Reading a nanobody interface on a nucleotidyl transferase domain

The binder covers a surface formed by the target's first helix and the neighbouring strands, including those near its C-terminus. The target is a polymerase nucleotidyl transferase domain-containing protein from the Microgenomates group, and the binder is a nanobody. Nothing here is measured in a laboratory: every structure is a model, and every effect is judged by computation.

Target sequence: MTKATLEKEIQSITSQIVKKYKPTKVILFGSAARGEFDPEKSDLDFFVVKNDKRKKFKRMQTLYQLVQKNLPADFIVYTPKEVAERSKLGDPFILSILREGKILYGR

Starting nanobody: QVQLQESGGGLVQAGGSLRLSCAASGRTDNIAVMGWFRQAPGKEREFVAAISWVFGSTKYVDSVKGRFTISRDNSKNTVYLEMNSLKPEDTAVYYCGAALLYTFDGSNPDDYDYWGQGTQVTVSS

The two are predicted to dock like this:
Amino acid sequence: MTKATLEKEIQSITSQIVKKYKPTKVILFGSAARGEFDPEKSDLDFFVVKNDKRKKFKRMQTLYQLVQKNLPADFIVYTPKEVAERSKLGDPFILSILREGKILYGR
Amino acid sequence: QVQLQESGGGLVQAGGSLRLSCAASGRTDNIAVMGWFRQAPGKEREFVAAISWVFGSTKYVDSVKGRFTISRDNSKNTVYLEMNSLKPEDTAVYYCGAALLYTFDGSNPDDYDYWGQGTQVTVSS
Repeated sequence: MTKATLEKEIQSITSQIVKKYKPTKVILFGSAARGEFDPEKSDLDFFVVKNDKRKKFKRMQTLYQLVQKNLPADFIVYTPKEVAERSKLGDPFILSILREGKILYGR
Repeated sequence: QVQLQESGGGLVQAGGSLRLSCAASGRTDNIAVMGWFRQAPGKEREFVAAISWVFGSTKYVDSVKGRFTISRDNSKNTVYLEMNSLKPEDTAVYYCGAALLYTFDGSNPDDYDYWGQGTQVTVSS
């Protein structure tokens, strides 16, 4: 798989999330963000910020249903309040995403 | 808001070189792609080059490949267009654009959220 093919898929997924779900931020994290992506070993990982009042599982399920994709992808959706709360608590997972992730969309 | 300011345009003889700069200010941390477009009188705005902040990938329109180079400084604030071997057909107002949504090739002007005022490049024969 070429770098161009990977980047086009990331663009396609991100554009669909932004257009259909309308978040405030989309961040790529994990192996793809580190330049280490192998589609046989891992999924694309998207961290999405939206003030969505539903439980986290429902937000994630919505994105799985909305997004057409050619590569495996995982979605994690937090509200801005949840991001702030977990950051304040020092949650290493959230801090790594914010520190090392690649911002694909933000407003 | 993001504000973009182009500079470096001017009058140059065919075969010459110019370096355009685009300085971004304001809320620049969310810029995903910056690009250069150009518009000659009576024509539509044409894609020239783009660079991704996400992966550092570049894209060029075929007519400038090998002659123009897009680059950025290590901050996200400034993008450059080095223009060599200039031709009269390169004469246009050059616009810098910034997109908040990551796009692979950067060639569609509708993907850009912010534009500069433009800088004139005139290439005489």

Numbering runs sequentially along each chain, without an antibody numbering scheme. Each candidate makes one or more changes to the incumbent, the best design so far, and is compared with it.

Candidate 1. Problem: The binder's Asp105, in CDR3, only grazes the target's Gln11. Does Asp105Glu disrupt association with the target? Solution: No, association is predicted to improve, and Glu105 is carried forward. It lightly touches the target's Lys8 as well as Gln11, while the binder's Tyr102 loses its packing on the target's Ile10. The longer side chain may bring its negative charge nearer the lysine, though no salt bridge appears.

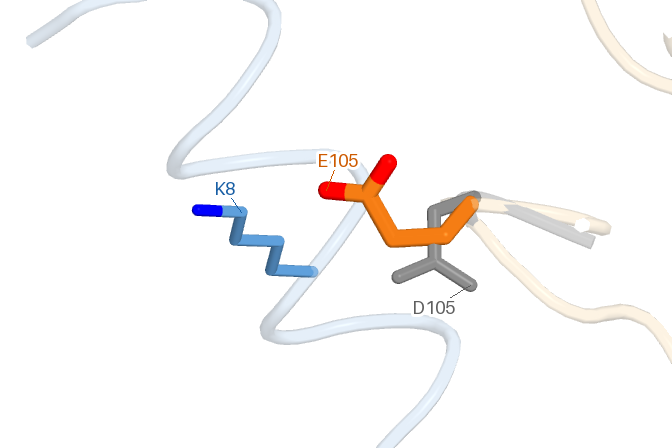
Asp105Glu beside the target's Lys8, with the old side chain in gray, the new one in orange and target residues in blue. Dashes in these pictures mark polar contacts in a single prediction; the discussion ignores those that don't recur across predictions.

Candidate 2. Problem: The binder's Phe55 rests on the target's Glu7, Ile10 and Leu28, and its Leu100 skims target residues Leu104 to Gly106. Its Tyr102 lies against the target's Gln11 and Leu104, and its Phe104 against Ala4, Glu7 and Lys8. Is binding gained or reduced with Phe55Tyr + Leu100Tyr + Tyr102Trp + Phe104Val? Solution: Greatly reduced, by prediction. The model finds no reliable placement for the binder. Several aromatic contacts are altered together, so no single change can be blamed.

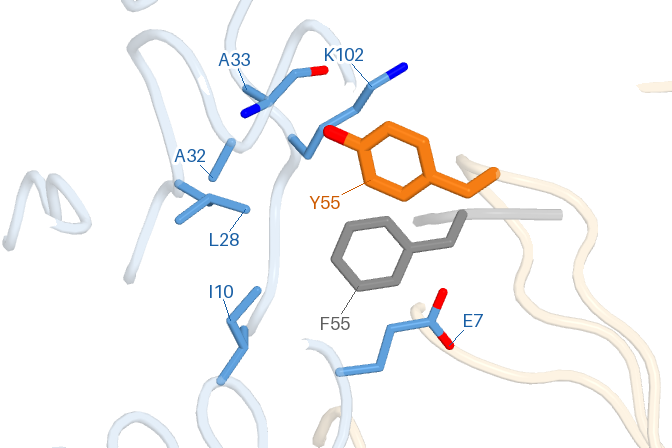
Phe55Tyr, overlaid on the earlier pose, near the target's Glu7, Ile10 and Leu28.

Candidate 3. Problem: The binder's Tyr102, in CDR3, packs against the target's Gln11 and Leu104 and forms a backbone-to-backbone hydrogen bond with that leucine. What is the expected outcome of Tyr102Arg? Solution: Binding is likely to be severely impaired, and no trustworthy pose emerges. Arginine could in principle keep the backbone bond, so the flat ring probably matters, bridging helix and strand as a flexible, charged chain cannot.

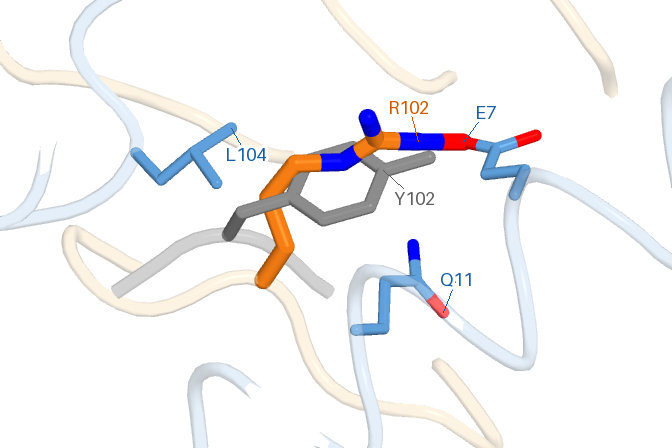
Tyr102Arg with the target's Glu7, Gln11 and Leu104.

Candidate 4. Problem: The binder's Phe55, in CDR2, sits against the target's Glu7, Ile10 and Leu28. Would Phe55Gly be preferred over the incumbent? Solution: No, the incumbent is predicted to bind far better. Gly55 merely brushes the target's Lys3. The binder gains salt bridges from Asp29 to the target's Lys25 and from Lys59 to Glu7, and its Ala32 meets the target's Leu104. These apparently cannot repay the loss of a ring covering hydrophobic surface.

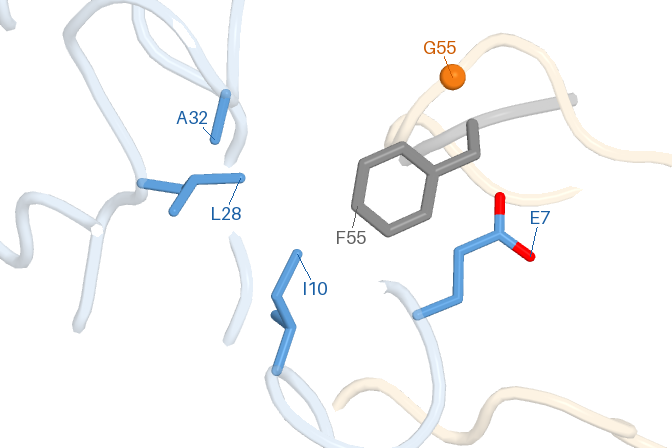
Phe55Gly with the target's Glu7, Ile10, Leu28 and Ala32.

Candidate 5. Problem: The binder's Phe104, in CDR3, lies along the target's helix on Ala4, Glu7 and Lys8, its backbone hydrogen-bonded to Gln11. Does Phe104Tyr disrupt association? Solution: No, the model favors it, and Tyr104 joins the incumbent. The contacts stay the same, so they do not explain the gain. A ring with a polar tip may simply suit this charged stretch of helix.

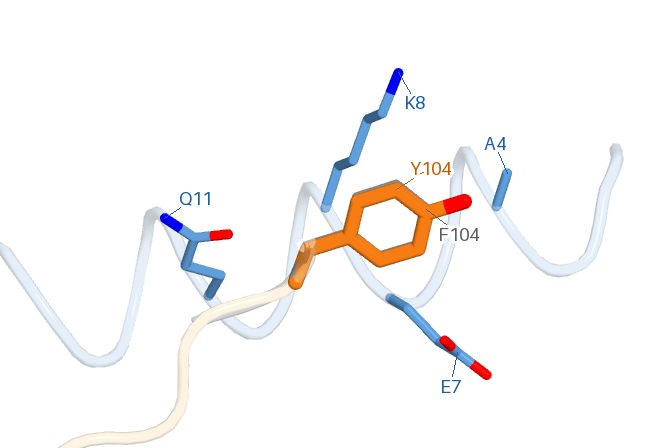
Phe104Tyr against the target's Ala4, Glu7, Lys8 and Gln11.

Candidate 6. Problem: The binder's Asn30 touches the target's Gly106, and its Ser57 hydrogen-bonds to the target's Glu7, while its Phe55 and Tyr102 pack between helix and strands. Is binding gained or reduced with Asn30Tyr + Phe55His + Ser57Asp + Tyr102Gln? Solution: Predicted binding is sharply reduced, with no dependable pose. Swapping large rings for more polar groups and placing an acid near Glu7 are both plausible costs, but their effects cannot be separated.

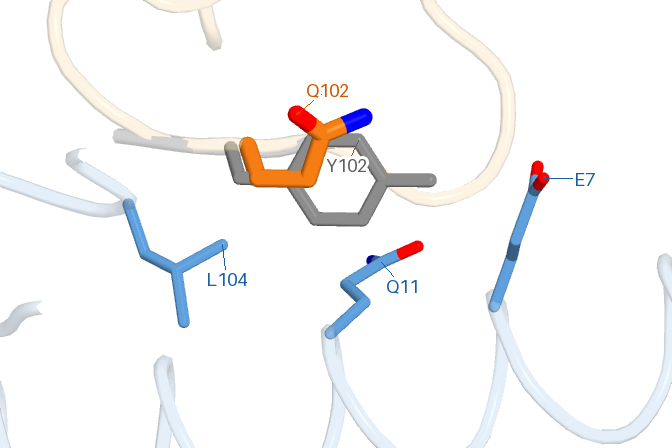
Tyr102Gln, overlaid on the earlier pose, with the target's Glu7, Gln11 and Leu104.

Candidate 7. Problem: The binder's Asn30 meets the target's Gly106, and its Val54 the target's Lys102 and Leu104. Its Thr103 grazes the target's Gln11, and its Tyr104 covers Ala4, Glu7 and Lys8. How is Asn30Tyr + Val54Leu + Thr103Ile + Tyr104Arg expected to compare with the incumbent? Solution: It is likely to be much worse, and the model cannot settle on a complex. Added bulk or the lost ring could be responsible; this candidate cannot tell us which.

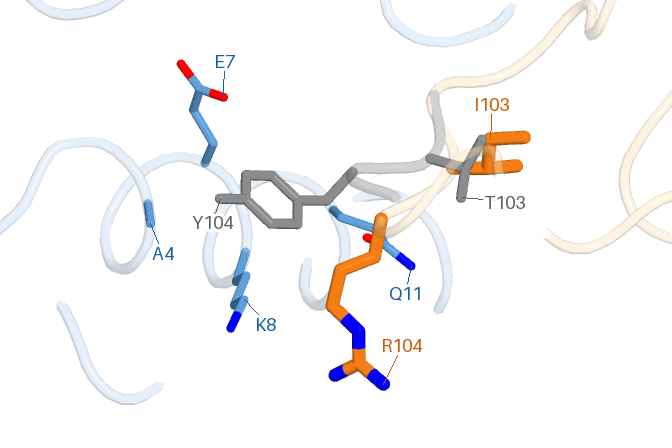
Tyr104Arg and Thr103Ile, overlaid on the earlier pose, with the target's Ala4, Glu7, Lys8 and Gln11.

Candidate 8. Problem: The binder's Asn30, in CDR1, rests on the target's Gly106. Would Asn30Asp be preferred for engaging the target? Solution: No, the incumbent is predicted to bind better. Asp30 keeps that contact and adds a salt bridge to the target's Lys25, which makes the loss hard to explain from contacts alone. Perhaps the ion pair does not repay the cost of stripping water from the charges.

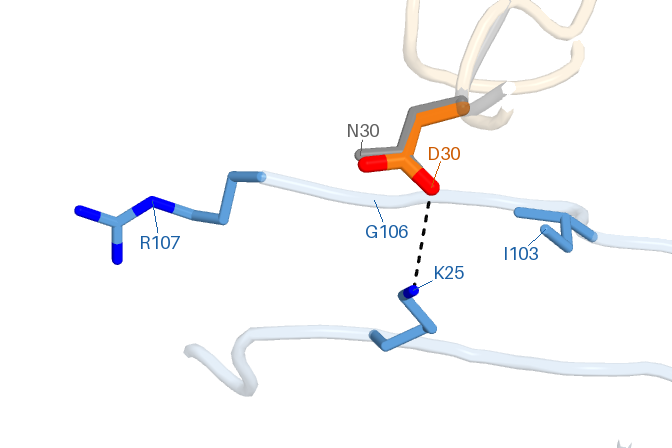
Asn30Asp with the target's Lys25, Ile103, Gly106 and Arg107.

Candidate 9. Problem: The binder's Ala99, near the base of CDR3, has no lasting contact with the target. Does Ala99Arg disrupt association? Solution: Yes, the predicted disruption is large. Arg99 makes no steady contact either. The binder's Tyr102 even gains packing on the target's Glu7 and Ile10, and its Thr103 a hydrogen bond to Gln11, so the contacts do not account for the result. A bulky, charged residue may strain the loop from within.

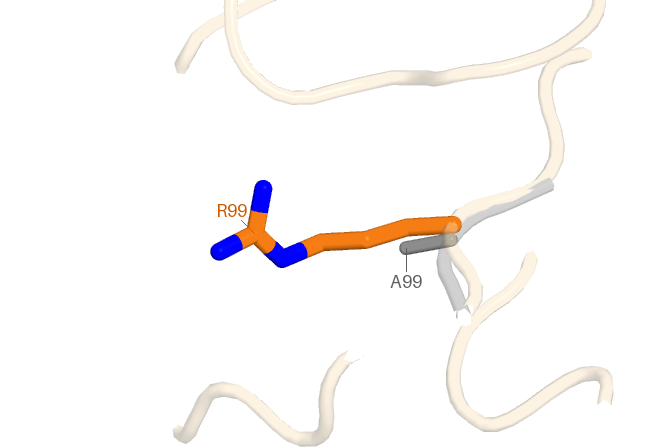
Ala99Arg, with no target residue near enough to be drawn.

Candidate 10. Problem: The binder's Ser57, in CDR2, forms a hydrogen bond with the target's Glu7. Is binding gained or reduced with Ser57Tyr? Solution: Heavily reduced in the model, which gives no credible pose. Tyrosine also has a hydroxyl, but holds it much farther from the backbone, so it probably overshoots Glu7 and crowds the helix.

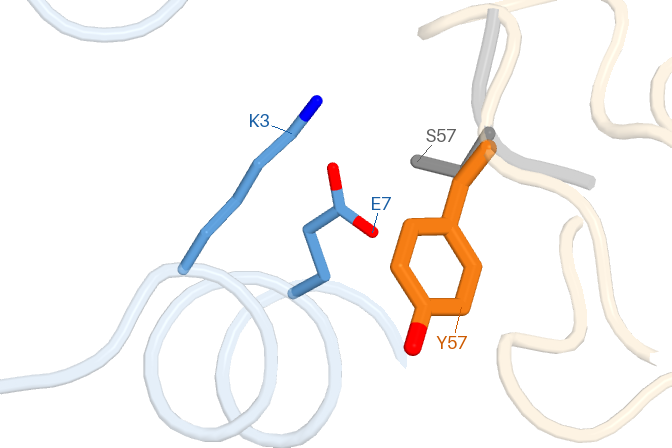
Ser57Tyr near the target's Lys3 and Glu7.

Candidate 11. Problem: The binder's Ala32, in CDR1, makes only glancing contact with the target's Ile103 and Leu104. What outcome is expected from Ala32Pro? Solution: Binding is likely comparable, so the incumbent stays. Pro32 packs against the target's Leu104, and the binder's Leu100 gains a backbone-to-backbone hydrogen bond with the target's Gly106. Proline seems to fit, but the extra contacts bring no clear benefit.

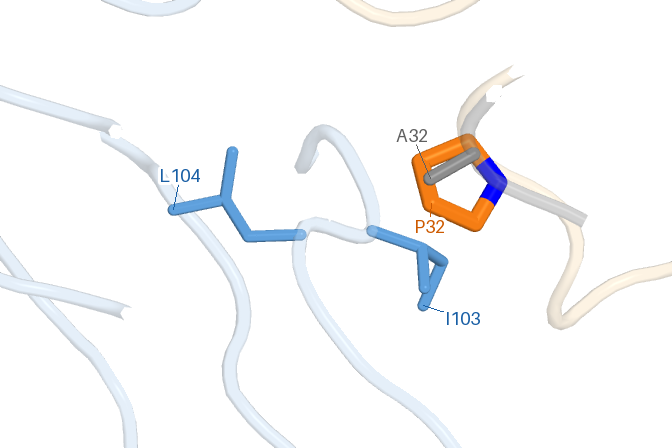
Ala32Pro beside the target's Ile103 and Leu104.

Candidate 12. Problem: The binder's Ser57 still offers its hydroxyl to the target's Glu7. Would Ser57Lys be preferred over the incumbent? Solution: No, the incumbent is expected to bind far better, and the candidate has no convincing pose. Lysine might seem a natural partner for glutamate, but the target's Lys3 is also nearby. Together with the tyrosine result, this suggests that the position needs a short side chain.

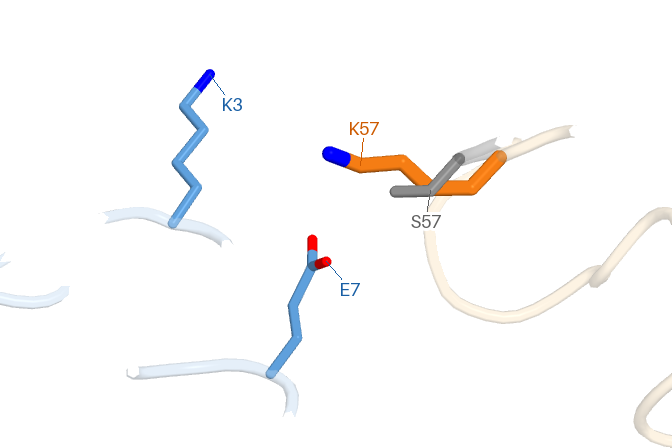
Ser57Lys near the target's Lys3 and Glu7.

Candidate 13. Problem: The binder's Phe55 fits against the target's Glu7, Ile10 and Leu28. Does Phe55Trp disrupt association? Solution: Yes, association is predicted to suffer badly. Trp55 touches the same residues, so the contacts alone give no reason. Since glycine also fares poorly, the site probably calls for a ring of phenylalanine's size and shape.

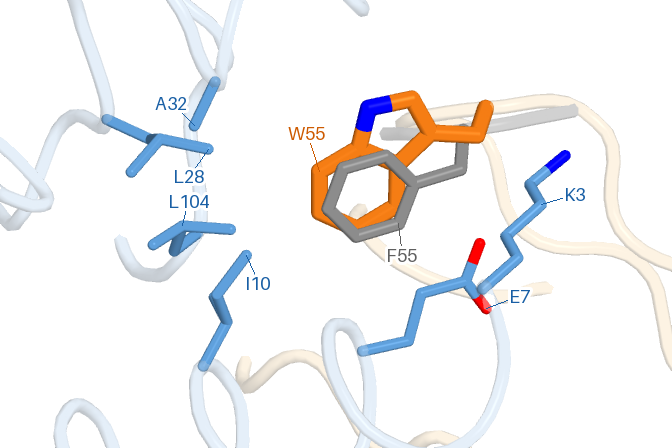
Phe55Trp among the target's Lys3, Glu7, Ile10, Leu28, Ala32 and Leu104.

Candidate 14. Problem: The binder's Val54, in CDR2, leans on the target's Lys102 and Leu104. Is binding gained or reduced with Val54Pro? Solution: Neither; predicted binding is about the same, and the incumbent stays. Pro54 keeps the contact with Leu104 and gives up Lys102, while the binder's Phe55 now also reaches that leucine. The trade appears to be even.

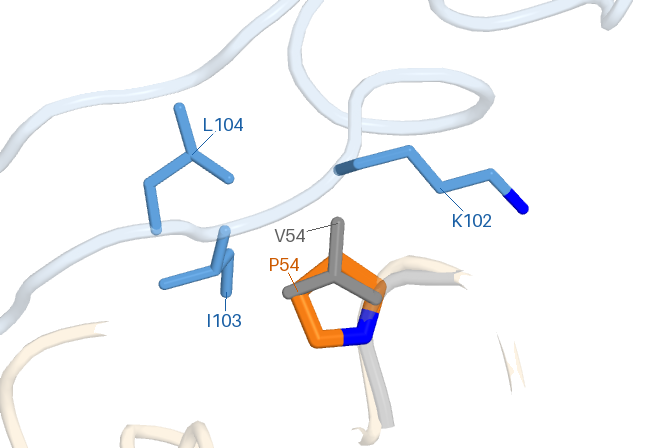
Val54Pro with the target's Lys102, Ile103 and Leu104.

Candidate 15. Problem: The binder's Val33 and Ala99 make no steady contact with the target. Its Val54 touches the target's Lys102 and Leu104, and its Ser57 bonds to Glu7. What is the expected outcome of Val33Ile + Val54Pro + Ser57Thr + Ala99Gly? Solution: Binding is likely improved, and all four changes are carried forward. Pro54 rests on the target's Leu104, Thr57 preserves the hydrogen bond to Glu7, and Ile33 and Gly99 stay out of steady contact. Proline alone is neutral, so the gain probably involves the other changes, perhaps through loop shape, but none can be singled out.

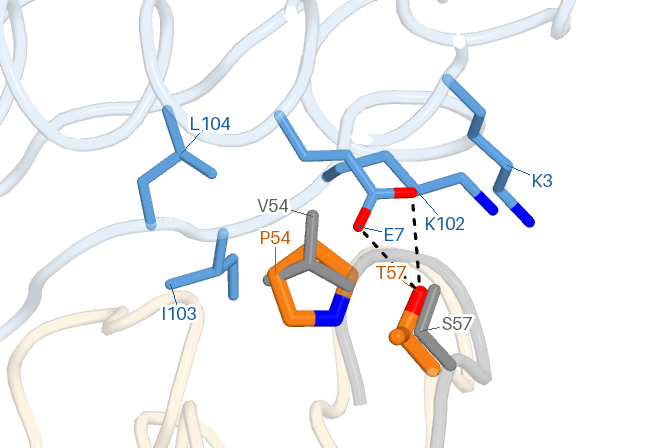
Val54Pro and Ser57Thr with the target's Lys3, Glu7, Lys102, Ile103 and Leu104.

Candidate 16. Problem: In the new incumbent, the binder's Asn30 hydrogen-bonds to the target's Lys25 while still touching Gly106. Would Asn30Asp be preferred in this setting? Solution: No, the incumbent is again predicted to bind better. Asp30 keeps the Gly106 contact and turns the hydrogen bond into a salt bridge. The same result in both backgrounds suggests that a neutral amide suits this spot better than a charge.

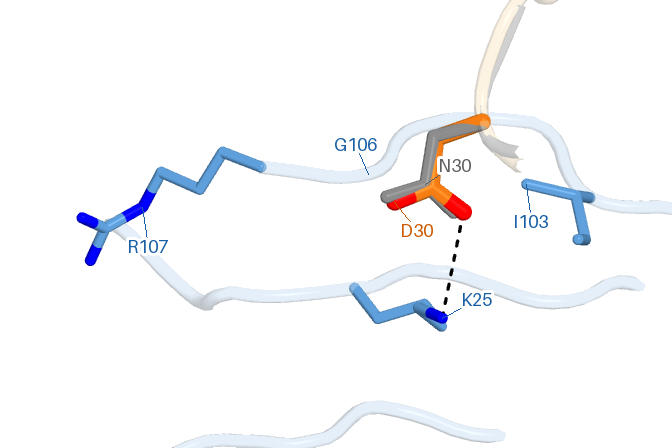
Asn30Asp near the target's Lys25, Ile103, Gly106 and Arg107.

Candidate 17. Problem: The binder's Tyr104 covers the target's Ala4, Glu7 and Lys8, with a backbone hydrogen bond to Gln11. Does Tyr104Arg disrupt association? Solution: Yes, and severely, according to the prediction. Arg104 retains these contacts and forms a salt bridge with Glu7, but it also puts positive charge close to Lys8. That repulsion and the missing ring probably outweigh the new ion pair.

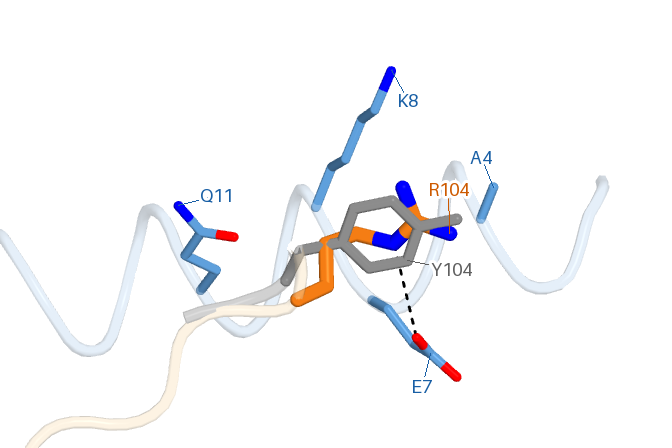
Tyr104Arg against the target's Ala4, Glu7, Lys8 and Gln11.

The best design overall is candidate 15, which differs from the start by Val33Ile + Val54Pro + Ser57Thr + Ala99Gly + Phe104Tyr + Asp105Glu. It is predicted to bind far better than the starting nanobody, and its interface is modelled with confidence.

Final nanobody: QVQLQESGGGLVQAGGSLRLSCAASGRTDNIAIMGWFRQAPGKEREFVAAISWPFGTTKYVDSVKGRFTISRDNSKNTVYLEMNSLKPEDTAVYYCGAGLLYTYEGSNPDDYDYWGQGTQVTVSS

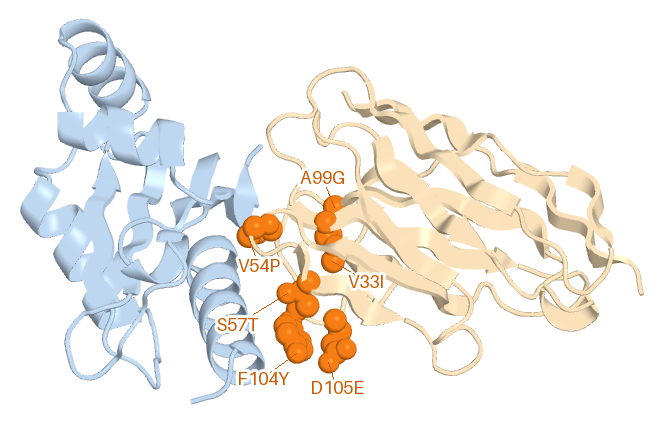
The whole final complex, with the target in pale blue, the binder in pale orange and the side chains that differ from the start as orange spheres.

On this target, the predictions favor an interface carried by aromatic rings. The binder's Phe55 covers the target's Glu7, Ile10, Leu28 and Leu104. Its Tyr102 spans the target's Gln11 and Leu104, pairing with that leucine's backbone, and its Tyr104 lies on the helix at Ala4, Glu7 and Lys8, where tyrosine is preferred to phenylalanine.

Around these, the predictions favor a short, hydroxyl-bearing residue at binder position 57 for the target's Glu7, neutral asparagine at 30 for Lys25, and glutamate over aspartate at 105. Binder position 54 accepts valine or proline against the target's Leu104, and position 99 does best kept small. The binder's Leu101 also packs on the target's Tyr105, though its importance is untested.

The models argue against removing the ring at binder position 55 or enlarging it to tryptophan, against long side chains at 57, and against arginine at 99, 102 or 104. They also discourage trading a well-fitted neutral residue for a salt bridge, since shape appears to count for more on this surface than charge pairing.